The target is a DUF222 domain-containing protein from an Actinomycetota bacterium.

Target sequence: MNARAEPHVWTASDLSRHRTAILAEAEQGAALVRSTAGQLLTFTAASRVTDLEHAPRIARMLGHAVTLLDKSPSASDVGELAFATGWDPTRRRRFVSDLRDVALHALALRDTAALDAFLEASTPRSSQGVIDPQRVSQILGAGSSRRRVRRSTVG

Starting nanobody, numbered sequentially: EVQLVESGGGLVQPGGSLRLSCAASGFTVEDSMMSWVRQAPGKGLEWVSYIAREGDETNYADSVKGRFTISRDNSKNTLYLQMNSLRAEDTASYYCARFGFSIGGHPVWGQGTLVTVSS

In silico complex, binder last:
Amino acid sequence: MNARAEPHVWTASDLSRHRTAILAEAEQGAALVRSTAGQLLTFTAASRVTDLEHAPRIARMLGHAVTLLDKSPSASDVGELAFATGWDPTRRRRFVSDLRDVALHALALRDTAALDAFLEASTPRSSQGVIDPQRVSQILGAGSSRRRVRRSTVG
Amino acid sequence: EVQLVESGGGLVQPGGSLRLSCAASGFTVEDSMMSWVRQAPGKGLEWVSYIAREGDETNYADSVKGRFTISRDNSKNTLYLQMNSLRAEDTASYYCARFGFSIGGHPVWGQGTLVTVSS
């Protein structure tokens, strides 16, 4: 039995006569419109398109993260992760492990807010160009994680 | 046998408070980066907060910053979300999640607990 919920495909002439219905469909997910040239077009929320763009960015970032694990990574080779090239190898490995997990979470949610917050919190204050007292406090909380180095060194 | 079980949802008036709990089994919450995620009716999943592993670093979505507090009790292997100054737009199913994926390639999260903020 074939799927019964085949999408309605609007015609180009429907854009003038059925504008409200087409927009309502687009807002609820997607509206399909066939152009006068016969091409199938999708009307959808701009945010949905932005969501589809997350995967390529994350894939490139994870590729750069692999390079960040080299013995002497170059800033020019790691794109937006350049701020981490000066860290010691242990810190770089921990960062890449956390980045992988947060990036996968972002893909599963189709929401990069956690990933963006993680990257912002990981970026040194001088690289941000603006002093953020809340971020300084969060960085000092990560400094409690530096005291947590005790756990990794005594393990 | 990794499981996350959320509890503490319910009906609350605007301006009210609620504390969500997430009991974890099959892994240690302290050793994991943990998050809260929510889904409003008819909307996509939205990240709310996370707490770093092996530390006290926390982060929040702008929409909840200053009102919500994530925490954990390592002795009870339990994650919490304290929600204060609740608003109608906080109405959602709230999910506890561990960052990373299970062996099957799926996120590790629970069944959710419903929070309804309504007069």

All structures and binding effects here are computed estimates, which only experiments could confirm.

## Mutant 1: E57N and T58S

We begin with two CDR2 mutations, E57N and T58S, and the mutant ranks better, becoming the current lead. Neither position holds a steady contact with the target, before or after. The pose shifts, though, and the binder's Arg53 gains a salt bridge to the target's Asp101. Shedding a negative charge may help, but we cannot credit either mutation alone.

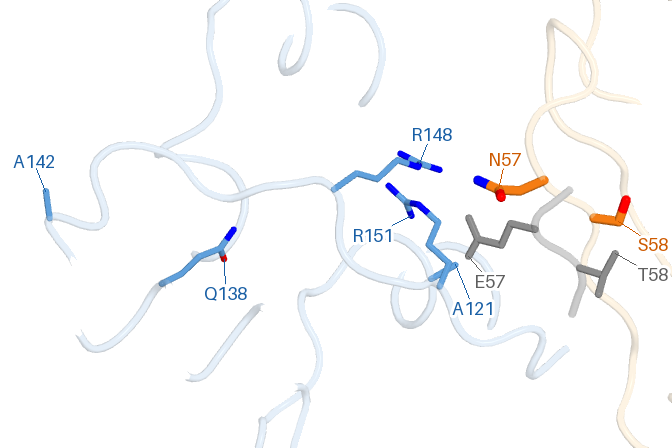
E57N and T58S, with old side chains gray, new ones orange, and target residues including Ala121, Arg148 and Arg151 blue. Throughout, dashed lines are the polar contacts of just the one model drawn; a bond that most other predictions lack is treated as absent in the text.

## Mutant 2: S35R and F101T

Pairing S35R in CDR1 with F101T in CDR3 ranks far worse. In the current lead, Ser35 hydrogen-bonds to target His105 and Phe101 rests against target Leu104; the mutant has no reliable pose. A long, charged arginine may not fit where serine does, although the two mutations are not separated here.

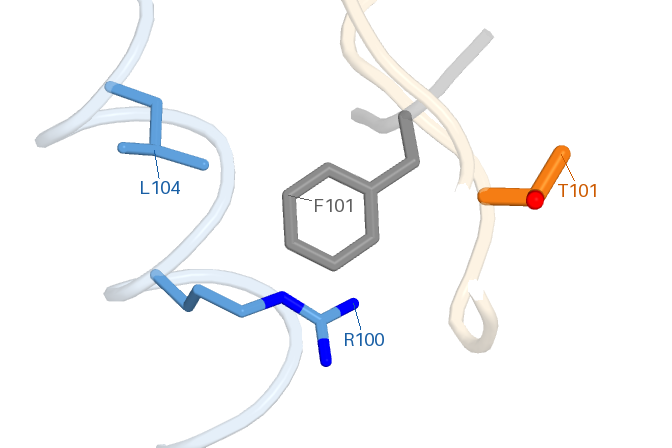
F101T laid onto the earlier pose, with target Arg100 and Leu104.

## Mutant 3: Y50F

Y50F removes a hydroxyl from CDR2, and the design ranks worse. The ring still meets target Phe118 and, as the pose shifts, also reaches Ala114. These contacts don't explain the setback, but notice that an extra hydrophobic contact need not be an improvement.

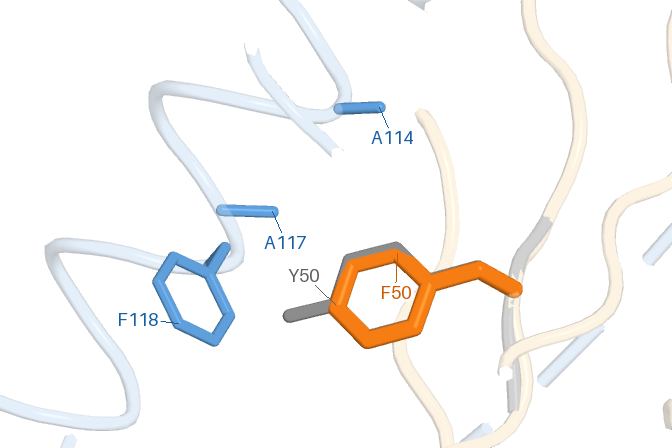
Y50F, with the old binder laid onto the new pose, beside target Ala114, Ala117 and Phe118.

## Mutant 4: F99S

With F99S in CDR3, the nanobody ranks far worse. Phe99 lies across Asp101, Val102 and His105 on a target helix, and with serine no convincing pose emerges. Serine is probably too small and polar to cover that surface.

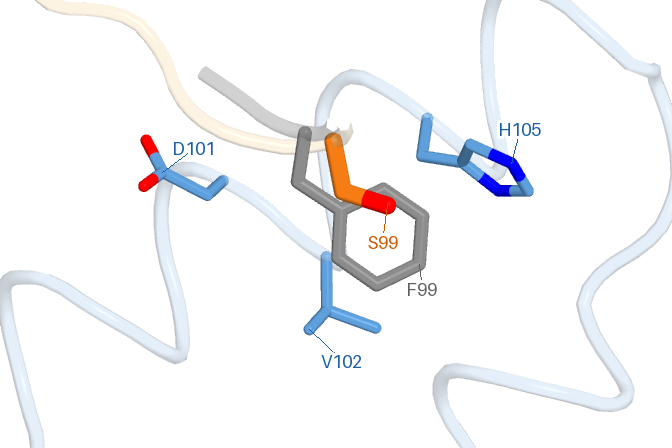
F99S laid onto the earlier pose, with target Asp101, Val102 and His105.

## Mutant 5: N59D

Back in CDR2, N59D ranks far worse. Asn59 sits against target Ala117, whereas the mutant cannot be placed with confidence. Aspartate is nearly the same size, so charge is the likely problem: an alanine offers nothing to compensate a partly buried carboxylate.

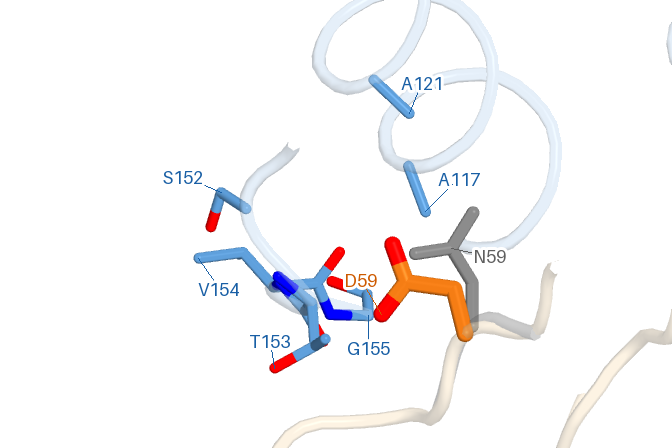
N59D laid onto the earlier pose, with target residues including Ala117 and Ala121.

## Mutant 6: F99I

F99I, in CDR3, ranks better and is carried forward. Isoleucine keeps the contacts with target Asp101 and His105 but lets go of Val102. The pose shifts, so that the binder's framework Trp109 gains target His105 while its Met33 loses target Phe118. Apparently this position needs no aromatic ring, and a compact hydrophobic side chain may let its neighbours settle against the helix.

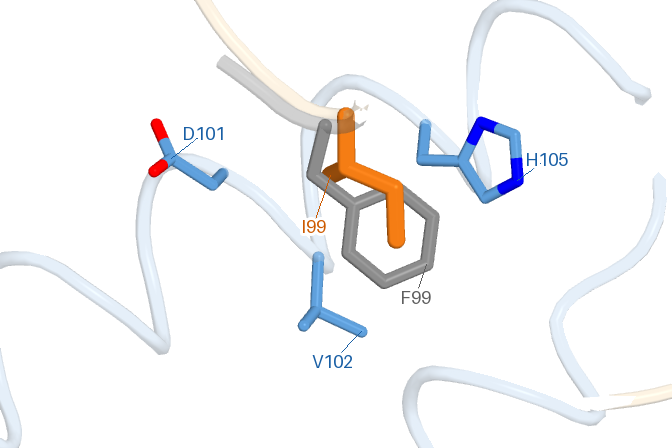
F99I, with target Asp101, Val102 and His105.

## Mutant 7: F101N

Further along CDR3, F101N ranks better and joins the current lead. By now the binder's Phe101 only grazes the target's Asp101, and asparagine does the same, so the contacts offer no explanation. Perhaps a polar side chain simply suits a position with so little to pack against.

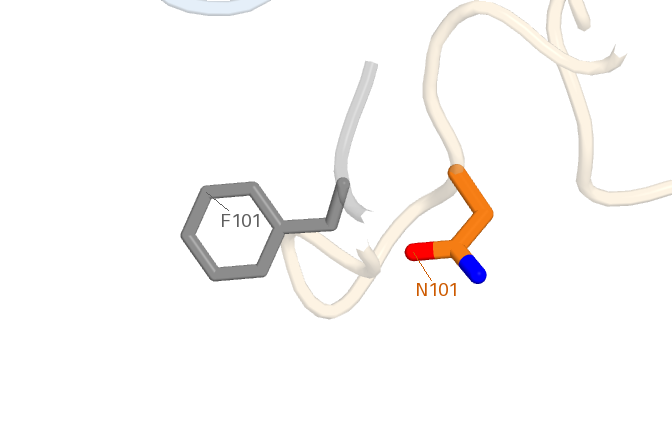
F101N, with the old binder laid onto the new pose and no target residue close enough to draw.

## Mutant 8: G100E

Next door, G100E gives a mutant that ranks worse. Gly100 scarcely reaches target Asp101, but glutamate brings a negative charge close to that aspartate, so repulsion is a plausible cause. The packing changes too: binder Ile99 picks up target Asp101, and binder Trp109 loses target His105.

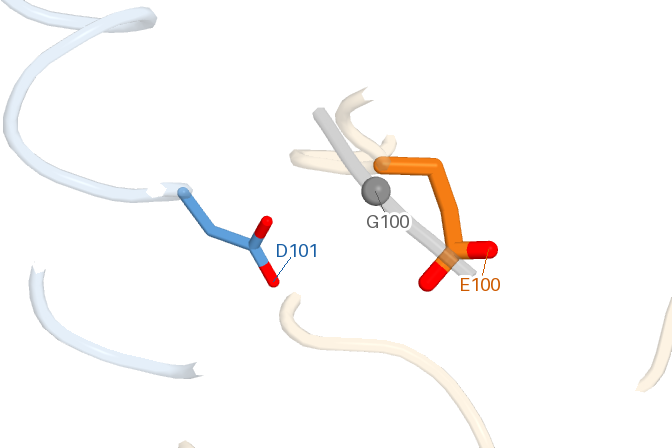
G100E, with target Asp101.

## Mutant 9: I99Q

When we make I99Q, the design ranks far worse. The current lead's Ile99 leans on target His105, and glutamine leaves us without a dependable pose. Since glutamine has reasonable bulk, this suggests that the position needs hydrophobic character as well as size.

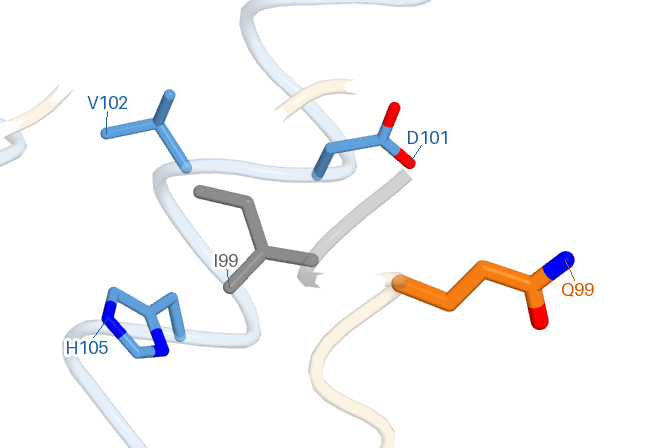
I99Q laid onto the earlier pose, with target Asp101, Val102 and His105.

## Mutant 10: I99L

I99L ranks about the same, so isoleucine stays. Leucine retains target His105 and adds Asp101 and Val102. These equally sized hydrophobic side chains seem to do the same job, with no evident reward for the wider contact.

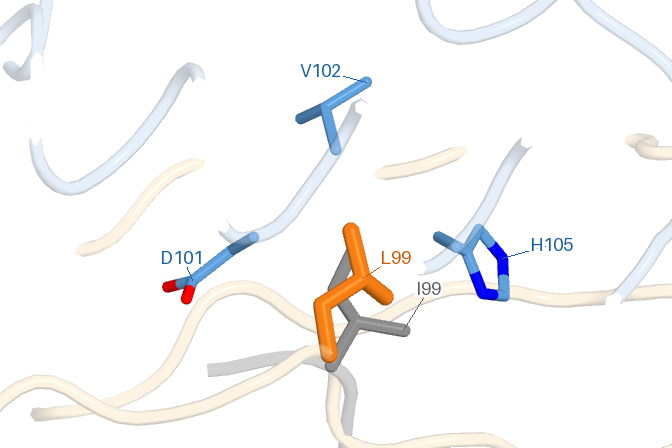
I99L, with target Asp101, Val102 and His105.

## Mutant 11: I99S

At the same position, I99S ranks far worse. Without isoleucine against target His105, no trustworthy pose is found. Serine has now fared badly in two backgrounds, which strengthens the case for nonpolar packing here.

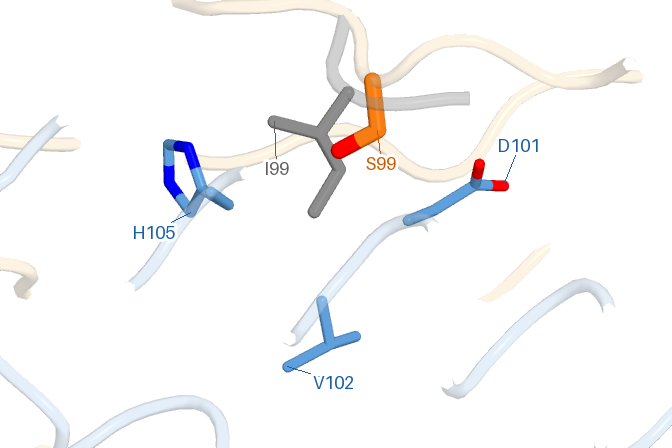
I99S laid onto the earlier pose, with target Asp101, Val102 and His105.

## Mutant 12: N59W

N59W brings a large ring into CDR2 and ranks worse. Where asparagine touches target Ala117, tryptophan instead touches Ala121, one helical turn along. It may be too bulky for the original spot. Together with N59D, this points to a preference for something modest and neutral.

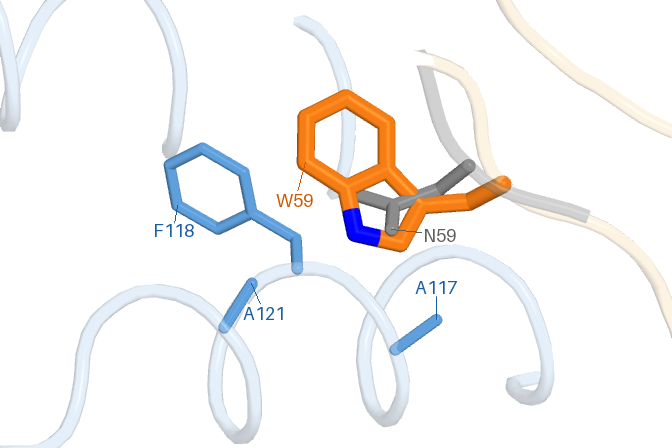
N59W, with target Ala117, Phe118 and Ala121.

## Mutant 13: E54D

Shortening a CDR2 side chain with E54D leaves the ranking essentially unchanged, and the mutation is not kept. Glu54 forms a salt bridge with target Arg94 in the starting design, but only brushes it in the current lead. Aspartate makes no lasting contact, and there is presumably little left to lose.

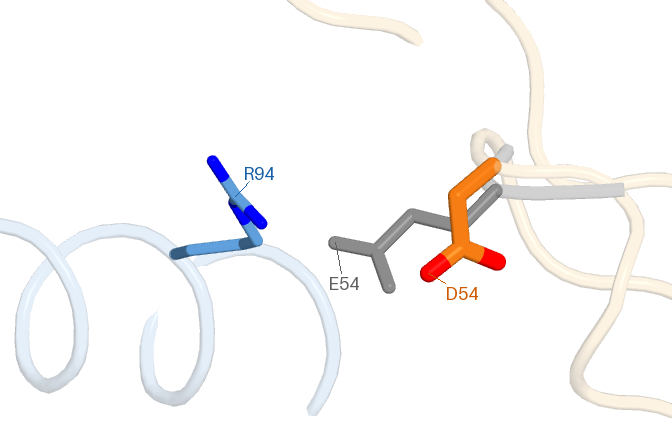
E54D, with target Arg94.

## Mutant 14: Y50F and I99V

Together, Y50F and I99V rank worse. Phe50 keeps target Phe118 and adds Val102 and Ala114, while Val99 keeps target His105 and adds Asp101. Those gains don't account for the result. Y50F also ranks worse alone, so the missing hydroxyl is a suspect, and valine's own effect remains unknown.

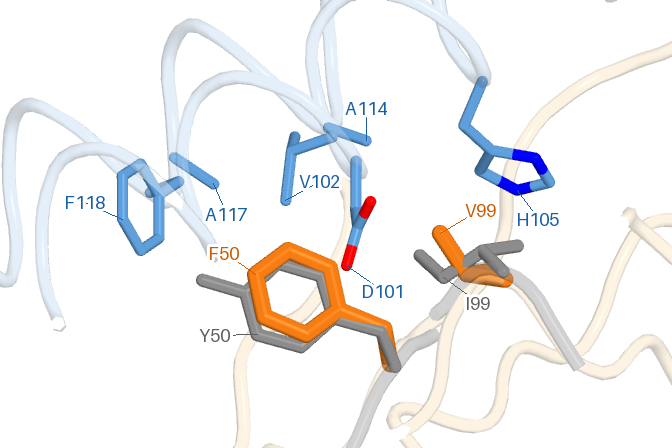
Y50F and I99V, with target residues including Val102, His105, Ala114 and Phe118.

## Mutant 15: S35E and E54D

The combination of S35E and E54D ranks about level with the current lead and is not adopted. Glu35 preserves serine's hydrogen bond to target His105, and position 54 trades a faint touch on target Arg94 for one on Asp98.

The pose shifts. Binder Met33 and Tyr50 gain target Phe118 and Ala117 respectively, and binder Arg53 gains a backbone hydrogen bond with target Asp98. Meanwhile, framework Val37 and Leu45 lose target Leu109, and framework Trp47 loses its backbone hydrogen bond with target Asp111. The gains and losses may roughly cancel.

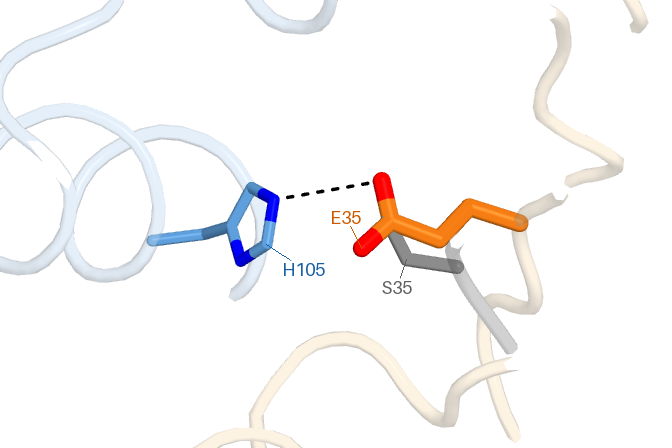
S35E, with target His105.

## Mutant 16: Y50K and I99S

A mutant carrying Y50K and I99S ranks far worse. It replaces the side chains that meet target Phe118 and His105, and no credible pose results. I99S alone already ranks far worse, so we learn little about the lysine.

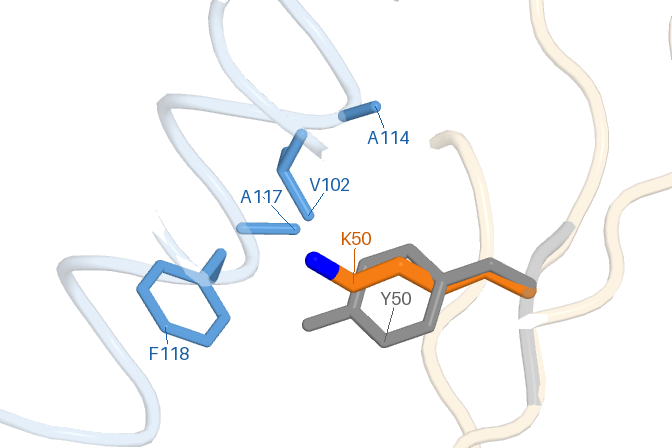
Y50K laid onto the earlier pose, with target Val102, Ala114, Ala117 and Phe118.

## Mutant 17: E54Y

With E54Y in CDR2, the design ranks much the same, and glutamate stays. Both side chains merely skim target Arg94. Tolerance of such different chemistry suggests that this position contributes little in the present pose.

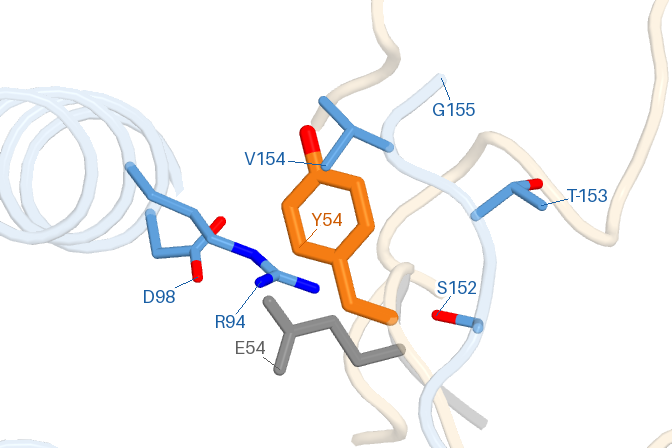
E54Y, with the old binder laid onto the new pose, beside target residues including Arg94 and Asp98.

## What this target wants

The best design overall carries E57N, T58S, F99I and F101N. It ranks far better than the start, and its interface is predicted with moderate confidence.

Final sequence: EVQLVESGGGLVQPGGSLRLSCAASGFTVEDSMMSWVRQAPGKGLEWVSYIAREGDNSNYADSVKGRFTISRDNSKNTLYLQMNSLRAEDTASYYCARIGNSIGGHPVWGQGTLVTVSS

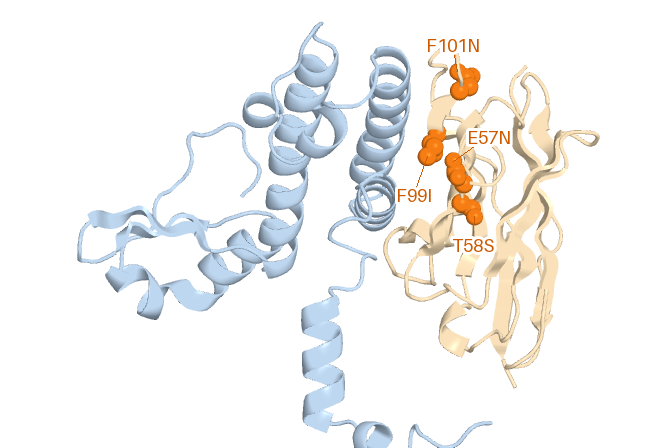
The whole final complex, with the target pale blue, the binder pale orange and the mutated side chains as orange spheres.

The predictions favor a binder that covers the target's helical surface with both loops and framework. Target His105 is central, taking a hydrogen bond from binder Ser35 and packing from Ile99 and Trp109. In the framework, which no mutant tests, Val37, Leu45 and Trp109 gather around target Leu109, while Trp47 covers target Ala113, Ala114 and Ala117 and makes a backbone hydrogen bond with Asp111. Binder Met33 lies against target Asp98 and Val102, and the positive charge of binder Arg53 pairs with target Asp98 and Asp101.

On the binder, the clearest predicted preference is for a medium-sized hydrophobic side chain at 99, either isoleucine or leucine. The predictions also favor tyrosine over phenylalanine at 50, a neutral asparagine at 59, asparagine over phenylalanine at 101, and Asn57 and Ser58 as a pair, while position 54 is permissive. They argue against polar residues at 99, an acid or a bulky ring at 59, and a negative charge at 100, beside the target's Asp101.